The target is a bacterial PIN domain-containing protein, and the binder was a helical minibinder of 64 residues.

Target sequence: MVNTVLIDAGPLIALFDRDDKYHRAIVEFIKNTDYRFISTTAVLTEAMYMLDFNMEVQINFLSWVMKEGVIIHEIKQTDIKRIIELTKKYCDRPMDFADATLVVAAEERGIRRIISIDADFDVYRLHNKAKVENIFVYK

Starting binder sequence: MELSIEEAFDILDAGENYSSSLLQIVFAILLSHADSEEEREEIERRFEEGMARYRRAEAEEAAQ

The two are predicted to dock like this:
């Protein structure tokens, strides 16, 4: 049985940048369970931006994505209405676009768990009022 | 406990004994240590071989 979870940019960056503060913590956390990762192009774009210090690291990350290390959830034109609603609802925090696309992915796939370094992610609510639980605990 | 590079390659080489999710994580760990196209291509090749072992074992189990 495979645990399907969302994954945010922070853990992806940490996984591919050996010098990242969270590198060892992320590796230790995810190697002990069978996770299938789902993310969005907005999140991948953010990770690529943060990895642009080294093109070889960026290509390593893309090679993993190409080999389905993370599955890309497609954000469609019809999803933009929901993203507008989320952006308005969380304007005071604020929610960024990548976060909004992850909430949409959670709603559309029925996923309730995420790996994120951002502690604030679990304040967001799905349209059925469920939350997406951040399962990564940094020690 | 930190997974060593040698342990990671050992897992890929025995891909039929592990989950596809663990093979993917091991692949990411190995890639994070690649410093050249040549190293990356070797890791990709070893990953594809490990996944092929995994897929064959899954196919054989399903046929029973």
């Amino acid at each position: 049985m495979v645990n399907t979870v969302l994954i945010d940019a922070g853990p992806l960056i940490a996984l591919f940048d050996r010098d990242d503060k969270y590198h060892r913590a992320i590796v230790e956390f995810i190697k002990n369970t069978d996770y299938r990762f789902i993310s969005t192009t907005a999140v991948l774009t953010e990770a690529m931006y943060m990895l642009d210090f080294n093109m070889e690291v960026q290509i390593n990350f893309l090679s993993w994505v190409m080999k389905e290390g993370v599955i890309i959830h497609e954000i469609k034109q019809t999803d933009i209405k929901r993203i507008i609603e989320l952006t308005k609802k969380y304007c005071d925090r604020p929610m960024d676009f990548a976060d909004a696309t992850l909430v949409v992915a959670a709603e559309e796939r029925g996923i309730r768990r995420i790996i994120s370094i951002d502690a604030d992610f679990d304040v967001y609510r799905l349209h059925n009022k469920a939350k997406v639980e951040n399962i990564f605990v940094y020690k | 406990m930190e997974l060593s590079i040698e342990e990671a390659f050992d897992i890929l080489d025995a891909g039929e004994n592990y989950s596809s999710s663990l093979l993917q994580i091991v692949f990411a760990i190995l890639l994070s240590h690649a410093d050249s196209e040549e190293e990356r291509e070797e890791i990709e090749r070893r990953f594809e071989e490990g996944m092929a072992r995994y897929r064959r074992a899954e196919a054989e189990e399903a046929a029973q």

The site was largely helical. Its nonpolar part included target L15, F16, I30, F37 and W64, bordered by polar residues such as R18, D34, E56, N60 and K67.

All structures and effects on binding here were computed, from a model's assessment of the interface, and none was measured. Each design was made from, and compared with, the best so far, called the reference. Edited positions are always the binder's.

## Design 1: positions 31 and 40

The edits were L to N at position 31 and R to N at position 40. L31 had packed against target F16 and W64, while R40 formed a salt bridge with target E56. The binder's predicted hold loosened greatly. No reliable pose emerged, perhaps because nonpolar packing and a charge pair were removed together.

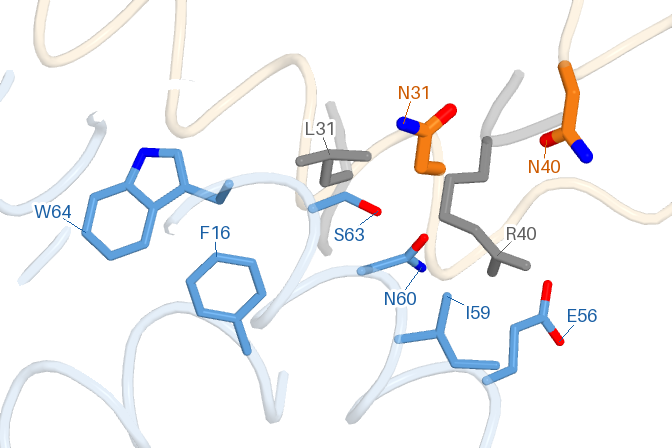
Asparagines at 31 and 40 (orange) and the old side chains (gray) near target F16, E56 and W64 (blue). Here and below, any dashes link polar atoms that lie close in one sampled model; some don't hold up in repeat predictions, and the text doesn't count them.

## Design 2: positions 21 and 34

This design changed S to E at position 21 and A to F at position 34. S21 had touched target D34 and Y35, and A34's backbone hydrogen-bonded to target N60. The variant was expected to bind about as well as the reference. The backbone bond survived. E21 paired with target R36 but approached the like-charged D34, effects that may have cancelled.

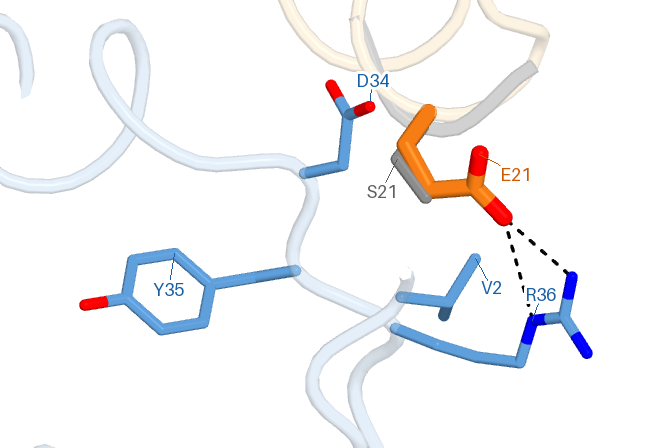
S to E at position 21, with target D34 and R36.

## Design 3: positions 27 and 35

Here the edits were F to Y at position 27, which lay against target W64 and K67, and D to L at position 35, which paired with target R18. Predicted affinity was similar. Tyrosine preserved the ring's packing, and the lost salt bridge was apparently dispensable or offset by a new one between binder E44 and target K67.

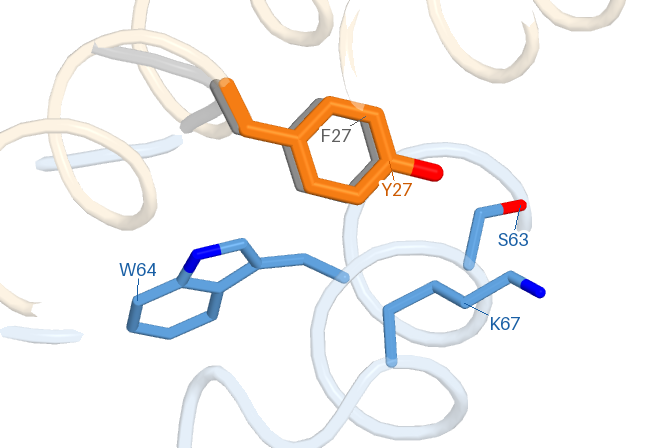
F to Y at position 27, with target W64 and K67.

## Design 4: positions 1 and 2

The edits were M to I at position 1 and E to I at position 2. M1's backbone had bonded to target K31, and E2 paired with target R24. The modelled hold was essentially unchanged. I1 kept the backbone bond, while I2 traded the salt bridge for packing on target R24 and V27, seemingly an even exchange.

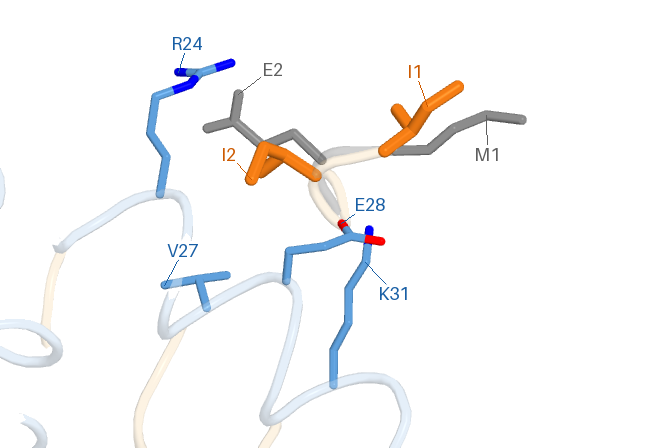
Isoleucines at 1 and 2, with target R24, V27 and K31.

## Design 5: positions 3 and 31

This design combined L to H at position 3, which only grazed target K31, with L to N at position 31, which packed on target F16 and W64. It was predicted to bind far less tightly, and had no dependable pose. Asparagine at 31, shared with design 1, was the likelier cause, since a polar amide suits an aromatic patch poorly.

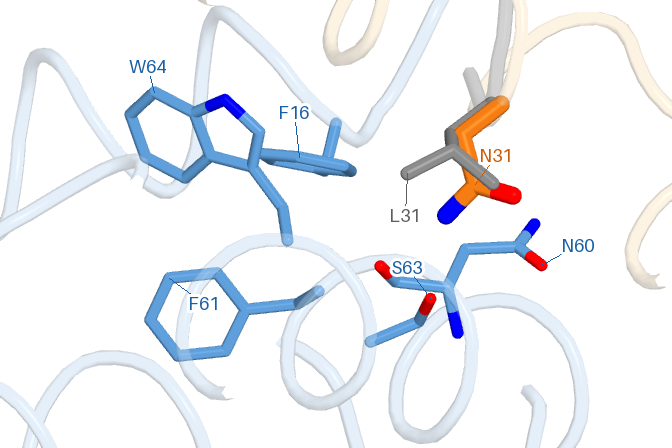
L to N at position 31, overlaid on the reference pose near target F16 and W64.

## Design 6: positions 21 and 32

The edits were S to Y at position 21, beside target D34 and Y35, and S to W at position 32, against target F16. Computed affinity was far lower, and the binder could not be placed confidently. Either large ring may have crowded a space that serine had fitted.

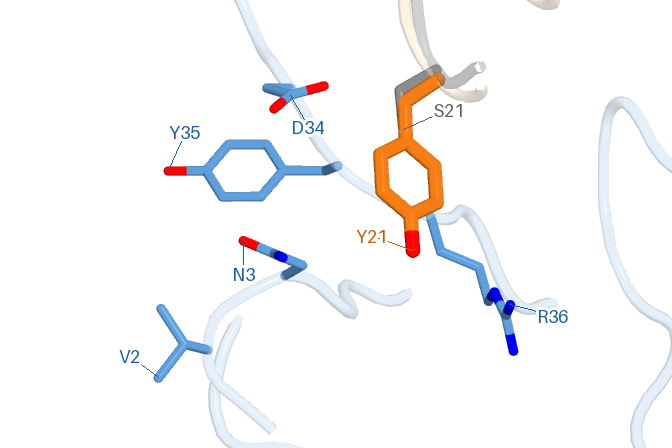
S to Y at position 21, with target D34 and Y35.

## Design 7: positions 24 and 28

Next came Q to H at position 24 and A to G at position 28. Q24 had hydrogen-bonded to target W64 and the backbone of K67 through G69, and A28 packed on target L15, F16 and W64. The predicted hold tightened, making this the new reference.

H24 kept bonds to target W64 and K67 and added packing on R36 and E68, while G28 barely reached the target. The ring may have fitted better, or glycine may have let the helix settle differently, but the edits were not separated.

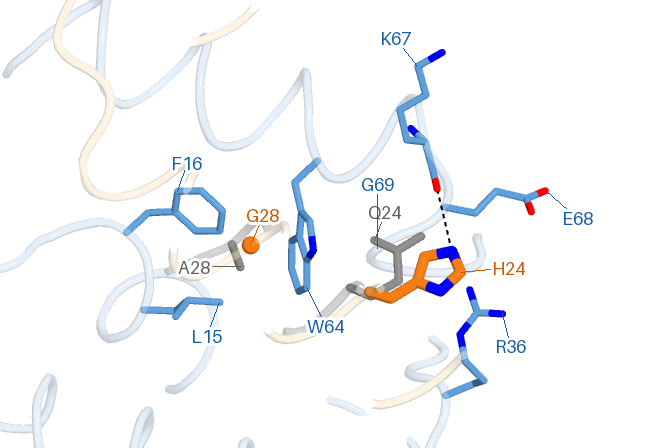
Histidine at 24 and glycine at 28, with target F16, R36 and W64.

## Design 8: positions 1 and 31

The edits were M to E at position 1, whose backbone bonded to target K31, and L to D at position 31, now packed on target S63 and W64. The variant was expected to bind far less tightly than the reference. It had no reliable pose, plausibly because burying a charge against tryptophan is costly.

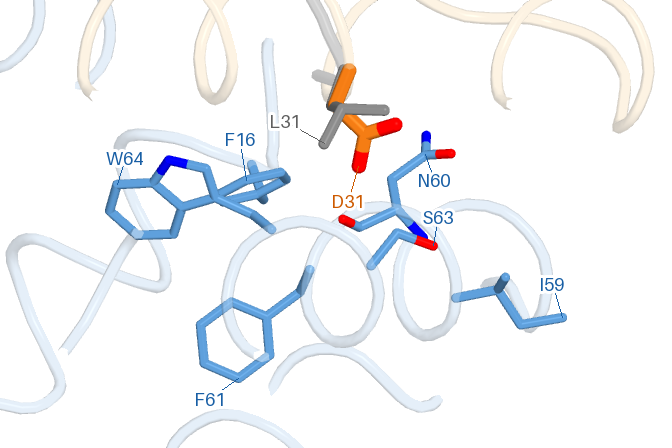
L to D at position 31, overlaid on the reference pose near target S63 and W64.

## Design 9: positions 24 and 25

This design paired H to Q at position 24, which packed on target R36 and E68, with I to W at position 25, which packed on target I30 and F37. Predicted affinity was far lower. Q24 lost the ring's packing, while W25 additionally reached target L15 and W64. Glutamine had been tolerated at the start, so an oversized tryptophan was a reasonable suspect.

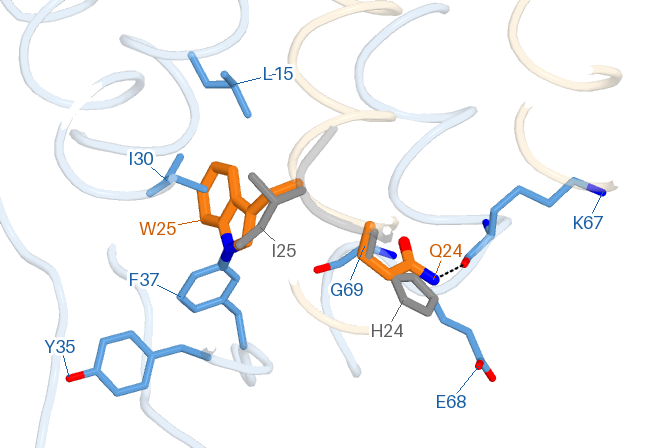
Glutamine at 24 and tryptophan at 25, with target I30, F37 and K67.

## Design 10: positions 21 and 40

The edits were S to Y at position 21, next to target D34 and Y35, and R to T at position 40, which engaged target E56, I59, N60 and S63. The computed hold loosened sharply, leaving no trustworthy pose. Tyrosine may have been too bulky, and threonine lacks arginine's reach and charge.

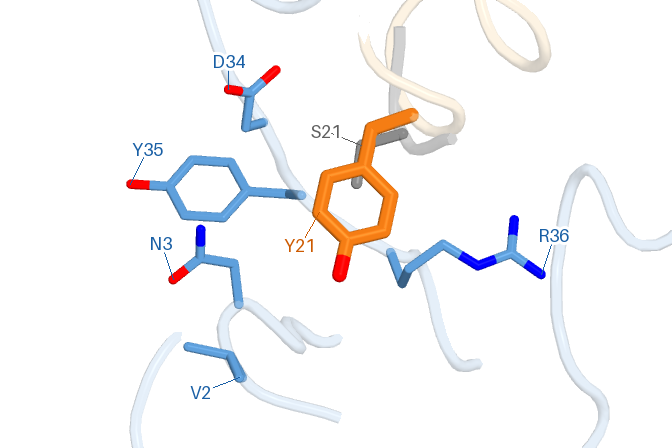
S to Y at position 21, beside target D34, Y35 and R36.

## Design 11: positions 24 and 34

Here the edits were H to I at position 24, which touched target R36, E68 and K67, and A to W at position 34, backbone-bonded to target N60. The variant was predicted to bind less tightly. W34 retained its bond, but I24 kept only a backbone bond to target W64, suggesting that this spot favored a polar side chain.

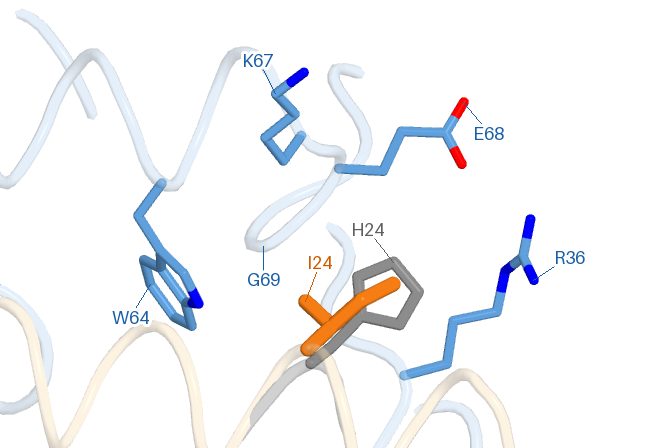
H to I at position 24, with target R36, W64 and K67.

## Design 12: positions 2 and 58

The edits were E to V at position 2, now only brushing target R24 and K31, and E to Q at position 58, which had no steady target contact. Modelled affinity was similar. Both replacements stayed peripheral, which probably explains the indifference.

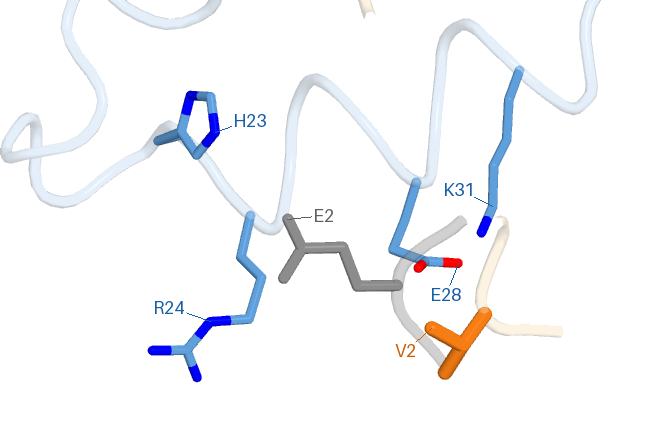
E to V at position 2, with target R24, E28 and K31.

## Design 13: positions 33 and 48

This design changed H to Q at position 33, which lay against target R18, and E to D at position 48, which packed and paired with target K67. The predicted hold tightened, and this became the reference.

Q33 still touched R18 and D48 kept the salt bridge. Elsewhere, binder L31 regained target F16 and binder E44 packed on target K67. A subtle reseating may have helped, though neither edit could be credited alone.

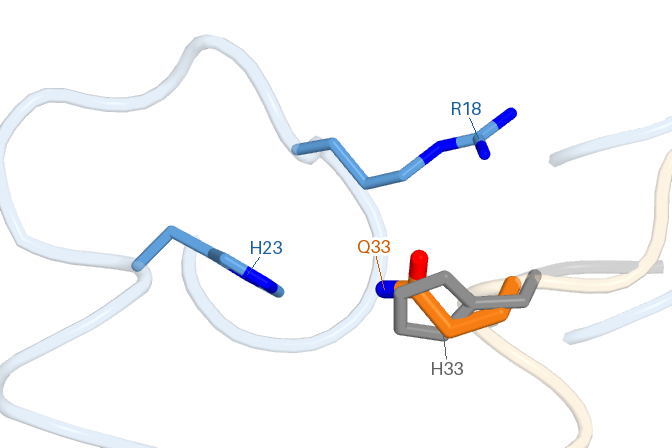
H to Q at position 33, with target R18 and H23.

## Design 14: positions 2 and 21

The edits were E to V at position 2, which grazed target E28 and K31, and S to P at position 21, against target D34 and Y35. The variant was expected to match the reference in binding. V2 remained marginal, while P21 also reached target V2 and R36. Proline probably fitted because helices tolerate it near their beginning.

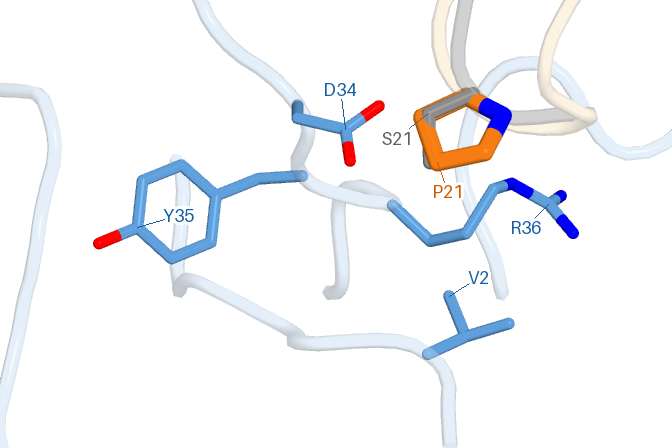
S to P at position 21, with target V2, D34, Y35 and R36.

## Design 15: positions 29 and 40

Next were I to F at position 29, against target V27, and R to Y at position 40, paired with target E56. Predicted affinity was far lower. F29 still met V27, and Y40 hydrogen-bonded to E56 but lost the salt bridge and the packing on target I59 and S63. As in designs 1 and 10, losing arginine was a plausible cause.

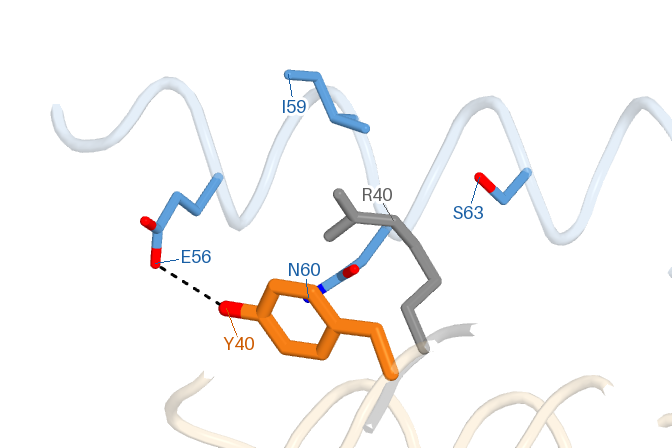
R to Y at position 40, with target E56, I59 and N60.

## Design 16: positions 34 and 37

The edits were A to G at position 34, backbone-bonded to target N60, and E to I at position 37, which skimmed target E56. The modelled hold loosened. Both contacts persisted and offered little explanation, although glycine may have made the loop too flexible.

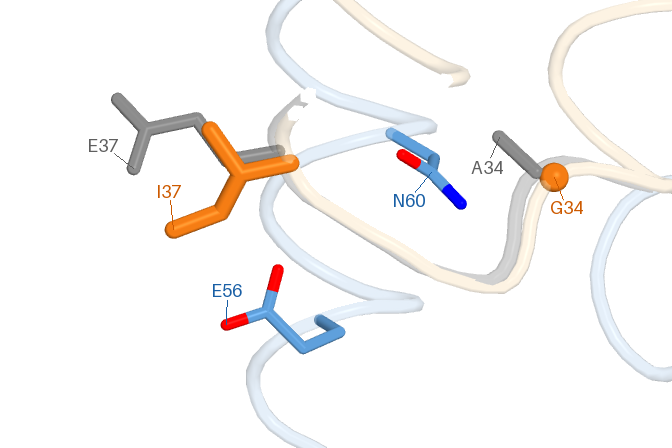
Glycine at 34 and isoleucine at 37, with target E56 and N60.

## Design 17: positions 2 and 36

This design combined E to V at position 2, in faint contact with target E28 and K31, and S to T at position 36, which lacked a steady partner. It was expected to bind about as well as the reference. V2 grazed target K31 and T36 grazed target E56, probably too lightly to matter.

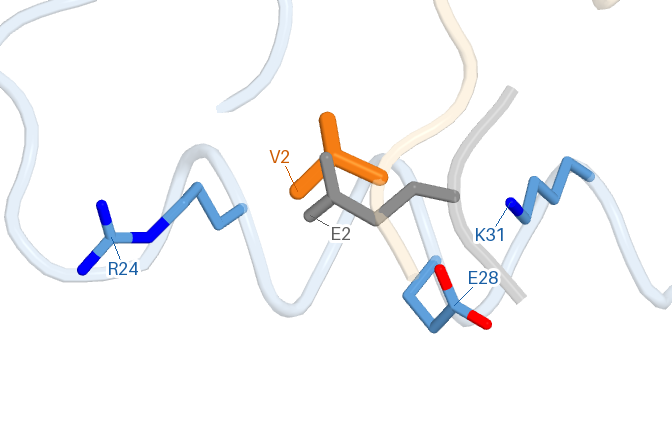
E to V at position 2, near target E28 and K31.

## Design 18: positions 3 and 44

The edits were L to F at position 3, against target K31, and E to Y at position 44, which bonded to target S63 and packed on K67. Computed affinity was lower. F3 still met K31 and Y44 still bonded to S63, but the K67 contact disappeared. An acid may have suited that lysine's neighborhood better.

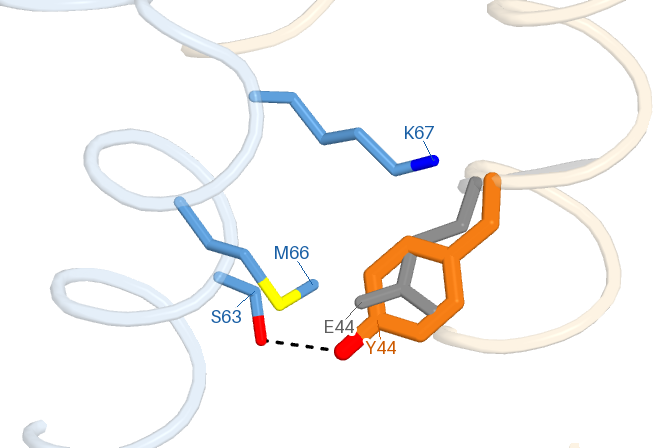
E to Y at position 44, with target S63 and K67.

## What the target wants

The best design overall was design 13, carrying H24, G28, Q33 and D48, and it was predicted to bind more tightly than the starting binder.

Final binder sequence: MELSIEEAFDILDAGENYSSSLLHIVFGILLSQADSEEEREEIERRFDEGMARYRRAEAEEAAQ

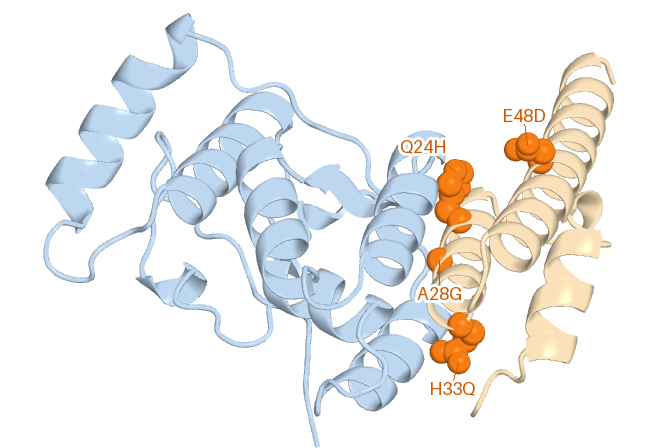
The final complex, with the target pale blue, the binder pale orange and the changed side chains as orange spheres.

Because edits came in pairs, these preferences are inferences. The predictions favored a nonpolar core: leucine at binder position 31 against target F16 and W64, isoleucine at 25 against target I30 and F37, and an aromatic ring at 27. Around it, they favored arginine at 40 for target E56, histidine at 24 with glycine at 28, glutamine at 33, and acids at 44 and 48 near target K67. Positions 2, 35, 36 and 58 tolerated the changes tried.

The predictions argued against asparagine or aspartate at 31, any tested replacement of R40, and large rings at 21, 25 or 32.